Stepwise substitution of a nanobody against UPF0735 ACT domain-containing protein FE782_04525

Target, UPF0735 ACT domain-containing protein FE782_04525 from Paenibacillaceae: MGKQQSTPRGRYGALGTESKESRPAKPERPATLYVVRDDILPEALVKTLQVKDLLARGLAATVHEATEQVGLSRSAYYKYRDGIFPLSRFERERIVTISIDLEHRSGVLSRVLSMVAAYEGNVLTIHQTIPLQGVANVVLTVETGAEPEALTALVTAVRSADGVRKAVVIGQG
Starting nanobody, the first template, numbered sequentially along the chain: QVQLVESGGGLVQPGRSLRLSCAASGYTGIPVEMAWYRQAPGKQRELVASITIFGSTKYADSVKGRFTISRDNGKNTVYLQMNSLKPEDTAVYYCNVNFSDYWGQGTQVTVSS

Backbone model:
């Protein structure tokens, strides 16, 4: 059983992804993007998204297999692949709640907040307890569009910060 | 036990270039922010450039267009390409990660004719 690799071809669309197997051509001018409900889309475009989903989830190993399962020609798939995406790819905002035990001294909380800003997180709420034995608990609610791997980087940075005793994600929405 | 080791400094003539590097050894994970600061004699340490985990950069006004910050997340290393150096760039340069209060020894950059 062999895997099929697509061959690069001429230029298509403005929104290509950057893999060696990507086929997008860069347009001479930027394309305008639109938001469209799926019940209005032509069937071929809906099927293109279904093929992309099968490949992303590993439920088909090749474009040939995925397009046959969906009932879409390979030529139609390549025509639309780089020009249509699910809205969820662009709506990645999540609410992450982080519980942090930090030393009650100048600069510790502000440094944590700077890390959240560098992570491109938007702090929605801050709840801080009165310190007990020099340590306060802070619960941050952060809105973010970053991928889960980047959340690990933020939490690691917070845990490693001077004056932080503990940091744990207690909720994601 | 994170260690910051700056390198690449030296004595150069005005108009020349240097490339600084700094590895954050012992750090687990990928820093959310890495930065270069500098301190000239008799002055406070000042931010020169910073770069986030996503590649977003900031520069001090005095170095915009001349300096470029970059990072290699696989090596937890930050770089500063310094072009068109001026005598006013003379300072000890320090790297920093995650807005920490920890500072290494830095690397001396001297720009003099």
């Amino acid at each position: 059983m062999g895997k099929q690799q697509s061959t690069p071809r001429g230029r298509y669309g403005a929104l290509g992804t950057e893999s060696k197997e990507s086929r997008p051509a860069k347009p001479e001018r930027p394309a305008t993007l639109y938001v469209v409900r799926d019940d209005i889309l032509p069937e071929a475009l809906v099927k293109t998204l279904q093929v992309k989903d099968l490949l992303a989830r590993g439920l088909a190993a090749t474009v040939h297999e995925a397009t046959e399962q969906v009932g879409l020609s390979r030529s139609a798939y390549y025509k639309y692949r780089d020009g249509i995406f699910p809205l969820s790819r662009f709506e990645r905002e999540r609410i992450v709640t982080i519980s942090i035990d930090l030393e009650h001294r100048s600069g510790v909380l502000s440094r944590v907040l700077s890390m959240v800003a560098a992570y491109e997180g938007n702090v929605l709420t801050i709840h801080q307890t009165i310190p007990l034995q020099g340590v306060a608990n802070v619960v941050l609610t952060v809105e973010t569009g970053a991928e889960p791997e980047a959340l690990t980087a933020l939490v690691t940075a917070v845990r490693s910060a001077d004056g932080v005793r503990k940091a744990v994600v207690i909720g994601q929405g | 036990q994170v260690q910051l080791v700056e390198s690449g400094g030296g004595l150069v003539q005005p108009g020349r270039s240097l490339r600084l590097s700094c590895a954050a050894s012992g750090y687990t994970g990928i820093p959310v922010e890495m930065a270069w600061y500098r301190q000239a004699p008799g002055k406070q340490r000042e931010l020169v450039a910073s770069i986030t985990i996503f590649g977003s950069t900031k520069y001090a006004d005095s170095v915009k267009g001349r300096f470029t910050i970059s990072r290699d997340n696989g090596k937890n290393t930050v770089y500063l390409q310094m072009n068109s150096l001026k005598p006013e760039d003379t300072a000890v340069y320090y790297c920093n990660v995650n807005f920490s209060d920890y500072w290494g020894q830095g690397t001396q950059v001297t720009v003099s004719s």

The structures and the shifts in binding reported here are a computational model's predictions; none of them was measured.

1. For the binder carrying F99I, association with the target was predicted to be strongly disfavored relative to the template. F99 lies in CDR3, where its ring packed against S114, M115 and A118 on a target helix and its backbone hydrogen-bonded to target R111. With isoleucine, the model found no dependable placement for the binder. The likely reason is loss of the flat aromatic ring, since isoleucine is also greasy but branched. The template was kept.

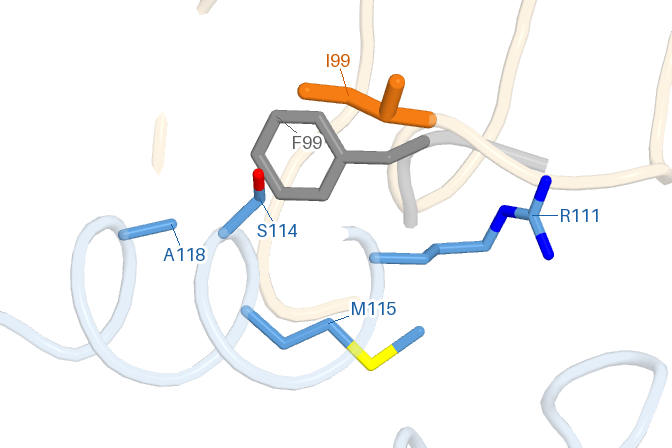
Close-up of F99I laid onto the template's pose, with the old side chain gray, the new one orange and target residues R111, S114, M115 and A118 blue. Here and below, any dashes link polar atoms that lie close in one sampled model; a bond that most other predictions lack is treated as absent in the text.

2. Our model estimated that N98M greatly diminished binding. N98, the CDR3 neighbor of F99, made only slight contact with target R111, M115 and A157. The methionine variant had no trustworthy pose, so its own contacts cannot be described. Methionine is longer and lacks the polar amide, and either difference may have been unwelcome at this edge of the helix. The template did not change.

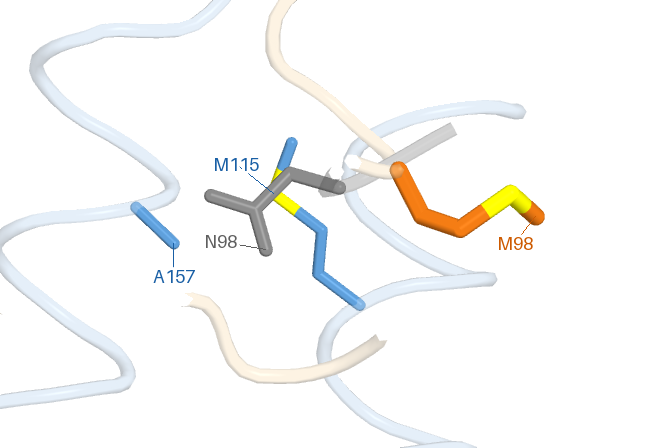
Close-up of N98M laid onto the template's pose, with target residues M115 and A157.

3. The affinity conferred by F99Y was predicted to trail that of the template by a wide margin. Tyrosine keeps the aromatic ring that F99 placed against target S114, M115 and A118, but adds a hydroxyl group. The model could not settle how this variant docks. A plausible inference is that the extra polar group was poorly accommodated beside M115 and A118. Phenylalanine stayed in the template.

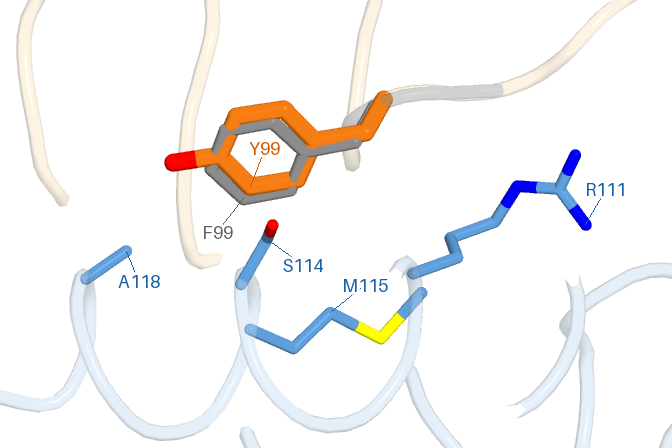
Close-up of F99Y, with target residues R111, S114, M115 and A118.

4. Predicted binding by the F99N variant trailed that of the template by a large amount. Here the ring facing target S114, M115 and A118 was replaced by a short, polar amide. No reliable arrangement of the complex emerged. Asparagine offers far less nonpolar surface than phenylalanine, which probably left the M115 and A118 side of the contact poorly covered. The substitution was not carried forward.

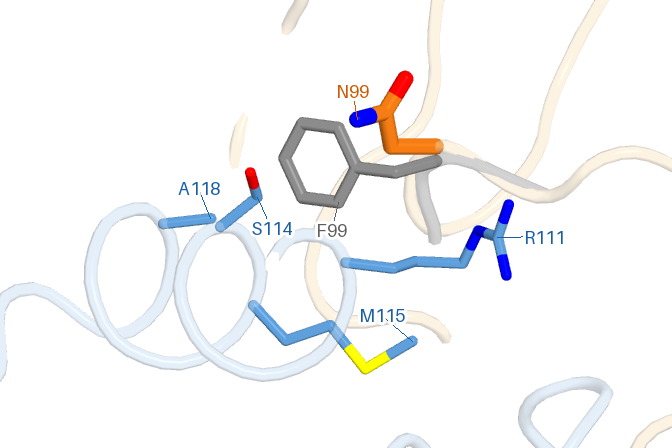
Close-up of F99N laid onto the template's pose, with target residues R111, S114, M115 and A118.

5. V32F predicted binding outlook: strongly negative. V32, in CDR1, packed against target M115, A153, L154 and A157, a nonpolar patch formed by two helices. Phenylalanine is nonpolar too, yet the modelled complex lost any well-defined pose. Because the character of the side chain was preserved, its greater size is the likelier problem. The template retained V32.

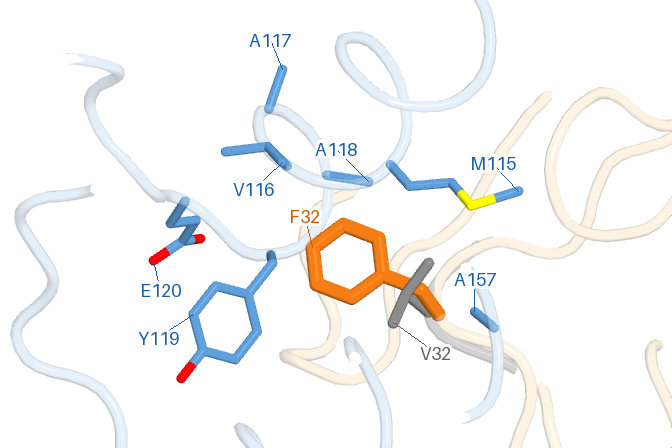
Close-up of V32F laid onto the template's pose, with target residues including M115, A118, Y119 and A157.

6. The binder was changed by N98F. What followed for predicted binding was severe impairment. The asparagine had touched target R111, M115 and A157 only lightly; a bulky aromatic ring in its place left the model without a credible docking. As with methionine at this position, the replacement was larger and less polar, and one or both traits may explain the loss. N98 remained in the template.

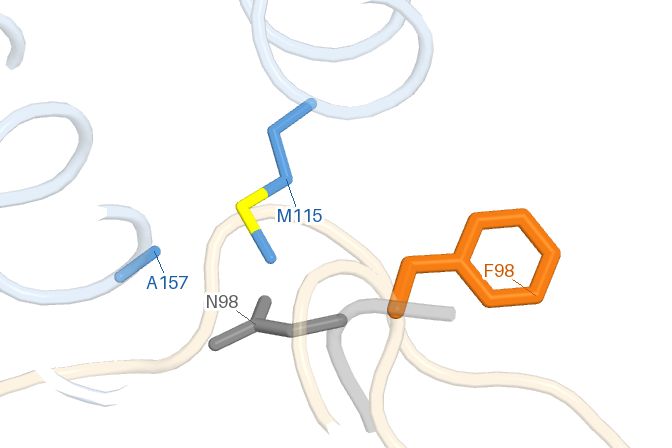
Close-up of N98F laid onto the template's pose, with target residues M115 and A157.

7. For the binder carrying I30L, association with the target was predicted to be disfavored relative to the template, though the complex kept a defined pose. I30 sits in CDR1 and grazed target A153; leucine grazed the same residue. The two side chains are equal in size and similarly greasy, differing in where they branch. The listed contacts do not account for the decline. Isoleucine was retained.

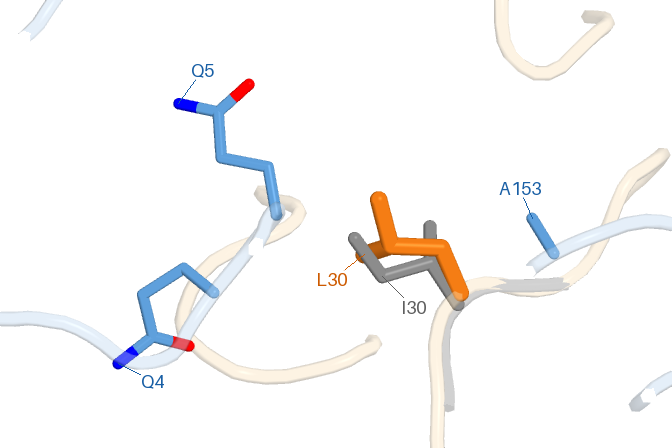
Close-up of I30L, with the old binder laid onto the new pose and target residues Q4, Q5 and A153.

8. Our model estimated that Y27H diminished binding. Y27, in CDR1, made light contact with target T156, A157 and S160 along one helix. Histidine kept only the touch on S160. Its ring is smaller and more polar than that of tyrosine, so reduced coverage of the helix is a reasonable explanation. The template kept Y27.

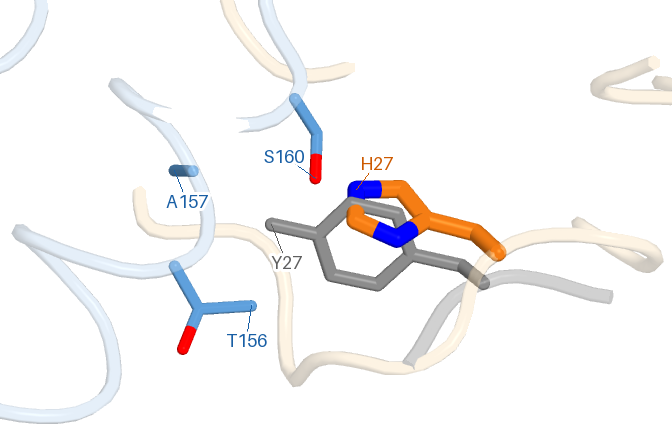
Close-up of Y27H, with target residues T156, A157 and S160.

9. The affinity conferred by P31I was predicted to trail that of the template by a wide margin. P31, in CDR1, had no steady contact with the target, so no direct interaction was there to lose. Even so, the variant had no dependable pose. Proline restricts the backbone in a way isoleucine does not, and the substitution may have altered the loop that presents V32. Proline stayed in place.

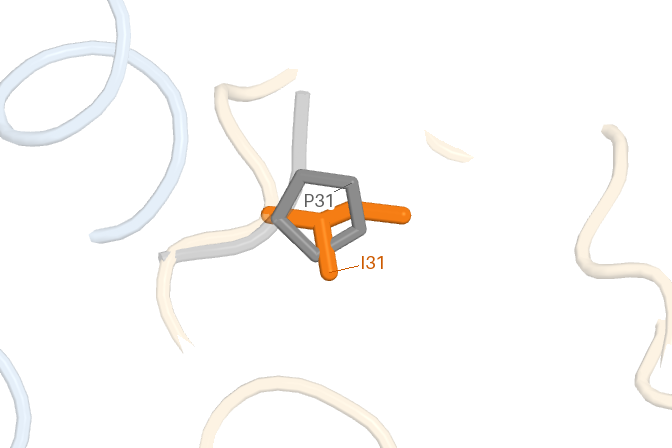
Close-up of P31I laid onto the template's pose, with no target residue close enough to be drawn.

10. Predicted binding by the F99L variant trailed that of the template by a large amount. Leucine substituted a flexible, nonpolar side chain for the ring that packed against target S114, M115 and A118. The model again failed to place the binder convincingly. Since leucine is greasy, nonpolar character alone seems insufficient here, and the aromatic shape probably matters. The template still carried F99.

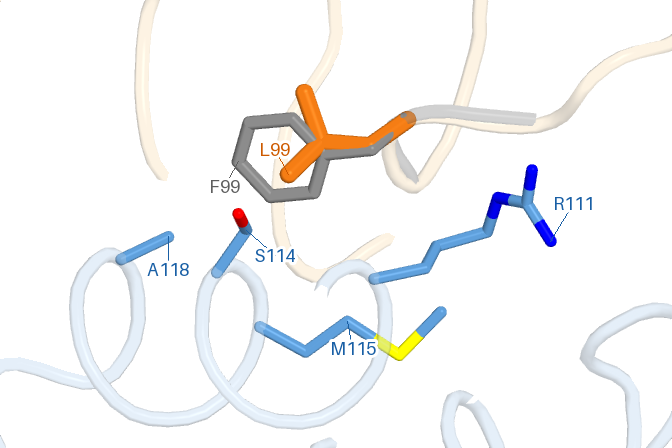
Close-up of F99L laid onto the template's pose, with target residues R111, S114, M115 and A118.

11. I30M predicted binding outlook: negative, by a clear but not extreme margin. The CDR1 isoleucine made slight contact with target A153, and methionine did the same. Methionine is more flexible, and holding it still at the interface might carry a cost, but the contacts themselves do not reveal why binding should weaken. The template was unchanged.

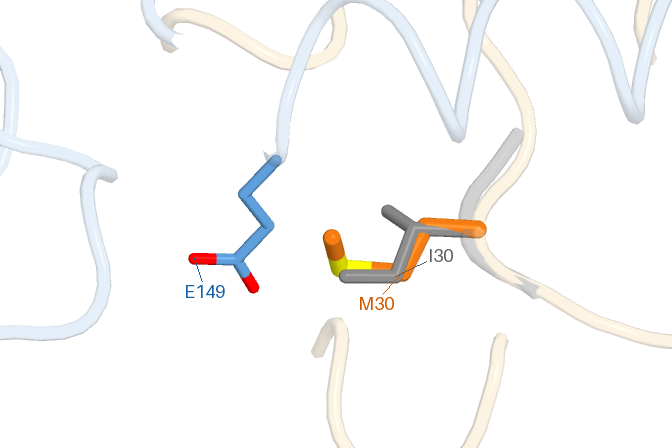
Close-up of I30M, with target residue E149.

12. The binder was changed by S100N. What followed for predicted binding was severe impairment. S100, in CDR3 between F99 and D101, only brushed target R111. With asparagine the complex had no well-supported pose. Both side chains are polar, so the added bulk is the more probable difficulty in this tightly placed stretch of the loop. Serine was kept.

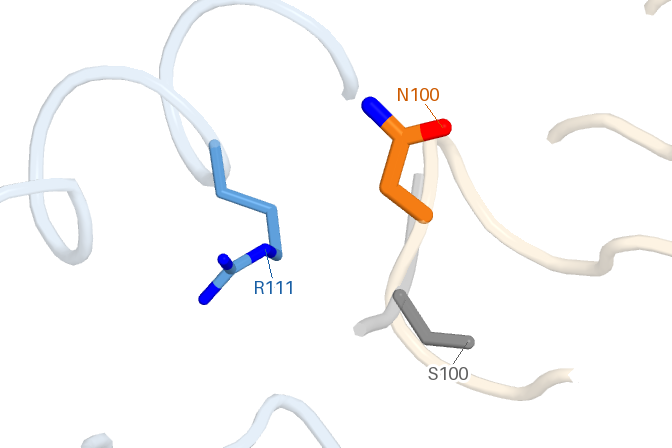
Close-up of S100N laid onto the template's pose, with target residue R111.

13. For the binder carrying T52M, association with the target was predicted to be strongly disfavored relative to the template. T52, in CDR2, packed against target A118. Methionine is longer and more flexible than threonine, and the model could not position the resulting binder with any assurance. A small side chain probably suits the space facing this alanine from CDR2. T52 stayed in the template.

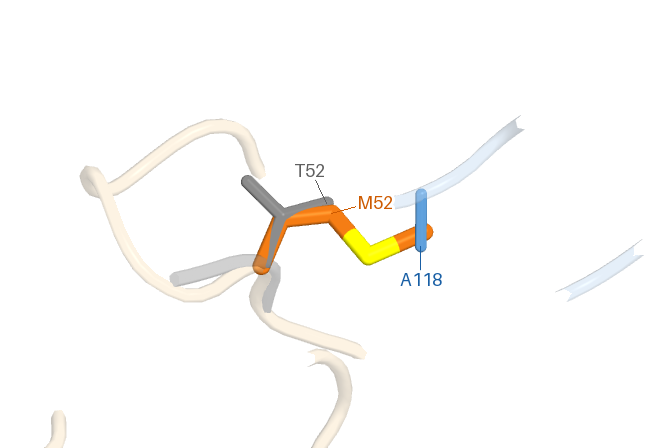
Close-up of T52M laid onto the template's pose, with target residue A118.

14. Our model estimated that I53V greatly diminished binding. I53, in CDR2, touched target A153 only lightly, and valine is merely one carbon shorter. Nevertheless, no reliable pose was obtained. Some loss of nonpolar surface is expected, but so light a contact does not explain so large a drop. The template kept isoleucine.

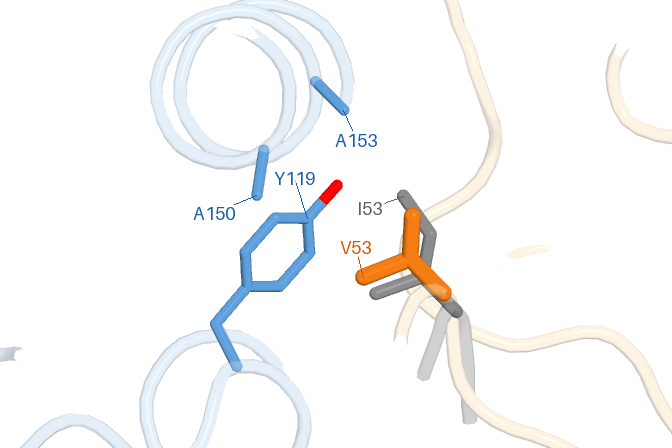
Close-up of I53V, with target residues Y119, A150 and A153.

15. The affinity conferred by E33W was predicted to exceed that of the template. E33, in CDR1, packed against target A118, and tryptophan packed against the same residue. The contact partner was therefore unchanged while its chemistry shifted: a charged side chain gave way to a broad, mostly nonpolar ring system, which is a better match for an alanine. E33W was carried forward into a new template.

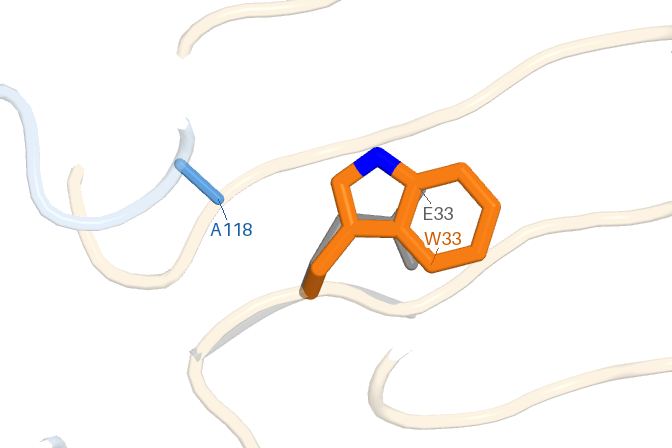
Close-up of E33W, with target residue A118.

16. Predicted binding by the D101P variant, built on the E33W template, surpassed that of the template. D101, in CDR3, formed a salt bridge with target R111 but also sat near target D162, which has the same negative charge. Proline gave up the salt bridge and packed against both residues. Nearby, Y102 gained a hydrogen bond to D162 and packed on it, while the F99 backbone lost its hydrogen bond to R111. Relief of the repulsion from D162 may have outweighed the lost bonds. The template now carried E33W + D101P.

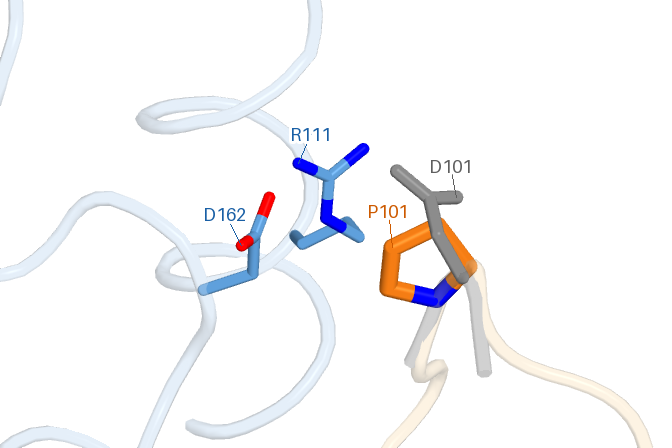
Close-up of D101P, with target residues R111 and D162.

17. T28Y predicted binding outlook: neutral, about level with the template. T28, in CDR1, made slight contact with target T156, and tyrosine did no more. The larger aromatic side chain evidently found little additional surface to cover, which fits the absence of a net effect. The template kept threonine.

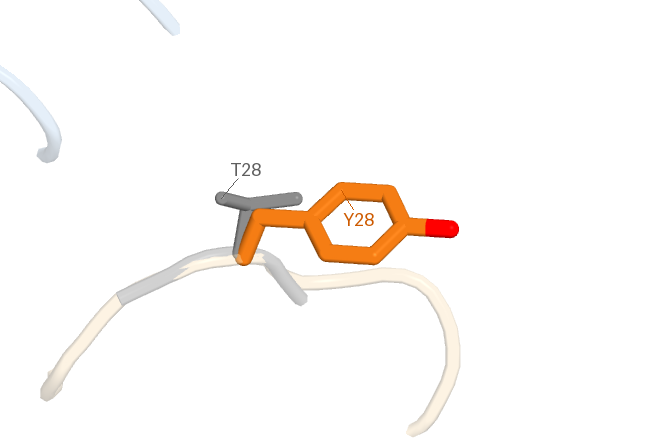
Close-up of T28Y, with no target residue close enough to be drawn.

The best design overall was the template carrying E33W + D101P, predicted to bind far better than the starting nanobody, with moderate confidence in its modelled interface.

Final nanobody: QVQLVESGGGLVQPGRSLRLSCAASGYTGIPVWMAWYRQAPGKQRELVASITIFGSTKYADSVKGRFTISRDNGKNTVYLQMNSLKPEDTAVYYCNVNFSPYWGQGTQVTVSS

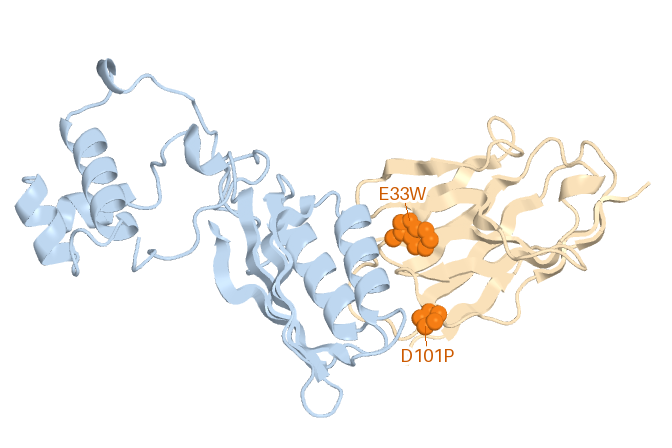
The whole final complex, with the target pale blue, the binder pale orange and the side chains that differ from the start, W33 and P101, as orange spheres.

Taken together, the predictions favor a binder that covers the target's small, nonpolar helix surface closely. Position 99 calls for phenylalanine against S114, M115 and A118: isoleucine, leucine, asparagine and tyrosine were all strongly disfavored, so neither greasiness nor an aromatic ring was enough by itself. Position 32 favors a compact nonpolar side chain such as valine against M115, A153, L154 and A157, and position 52 a small one such as threonine beside A118. At position 33, a broad aromatic side chain over A118 was preferred to a charged one. F54 packs against Y119, E120, A146 and A150 in the final model, but was never varied.

Near D162, the predictions favor avoiding a negative charge at position 101, even at the cost of a salt bridge with R111. Proline there, with Y102 hydrogen-bonded to D162, was the better arrangement, although the separate contributions of those changes remain unresolved. Larger side chains at 98 and 100 are best avoided, as is replacing P31 with isoleucine. I30, I53 and Y27 were also preferred to the alternatives tried, for reasons the contacts only partly show, whereas enlarging position 28 to tyrosine offered no predicted benefit.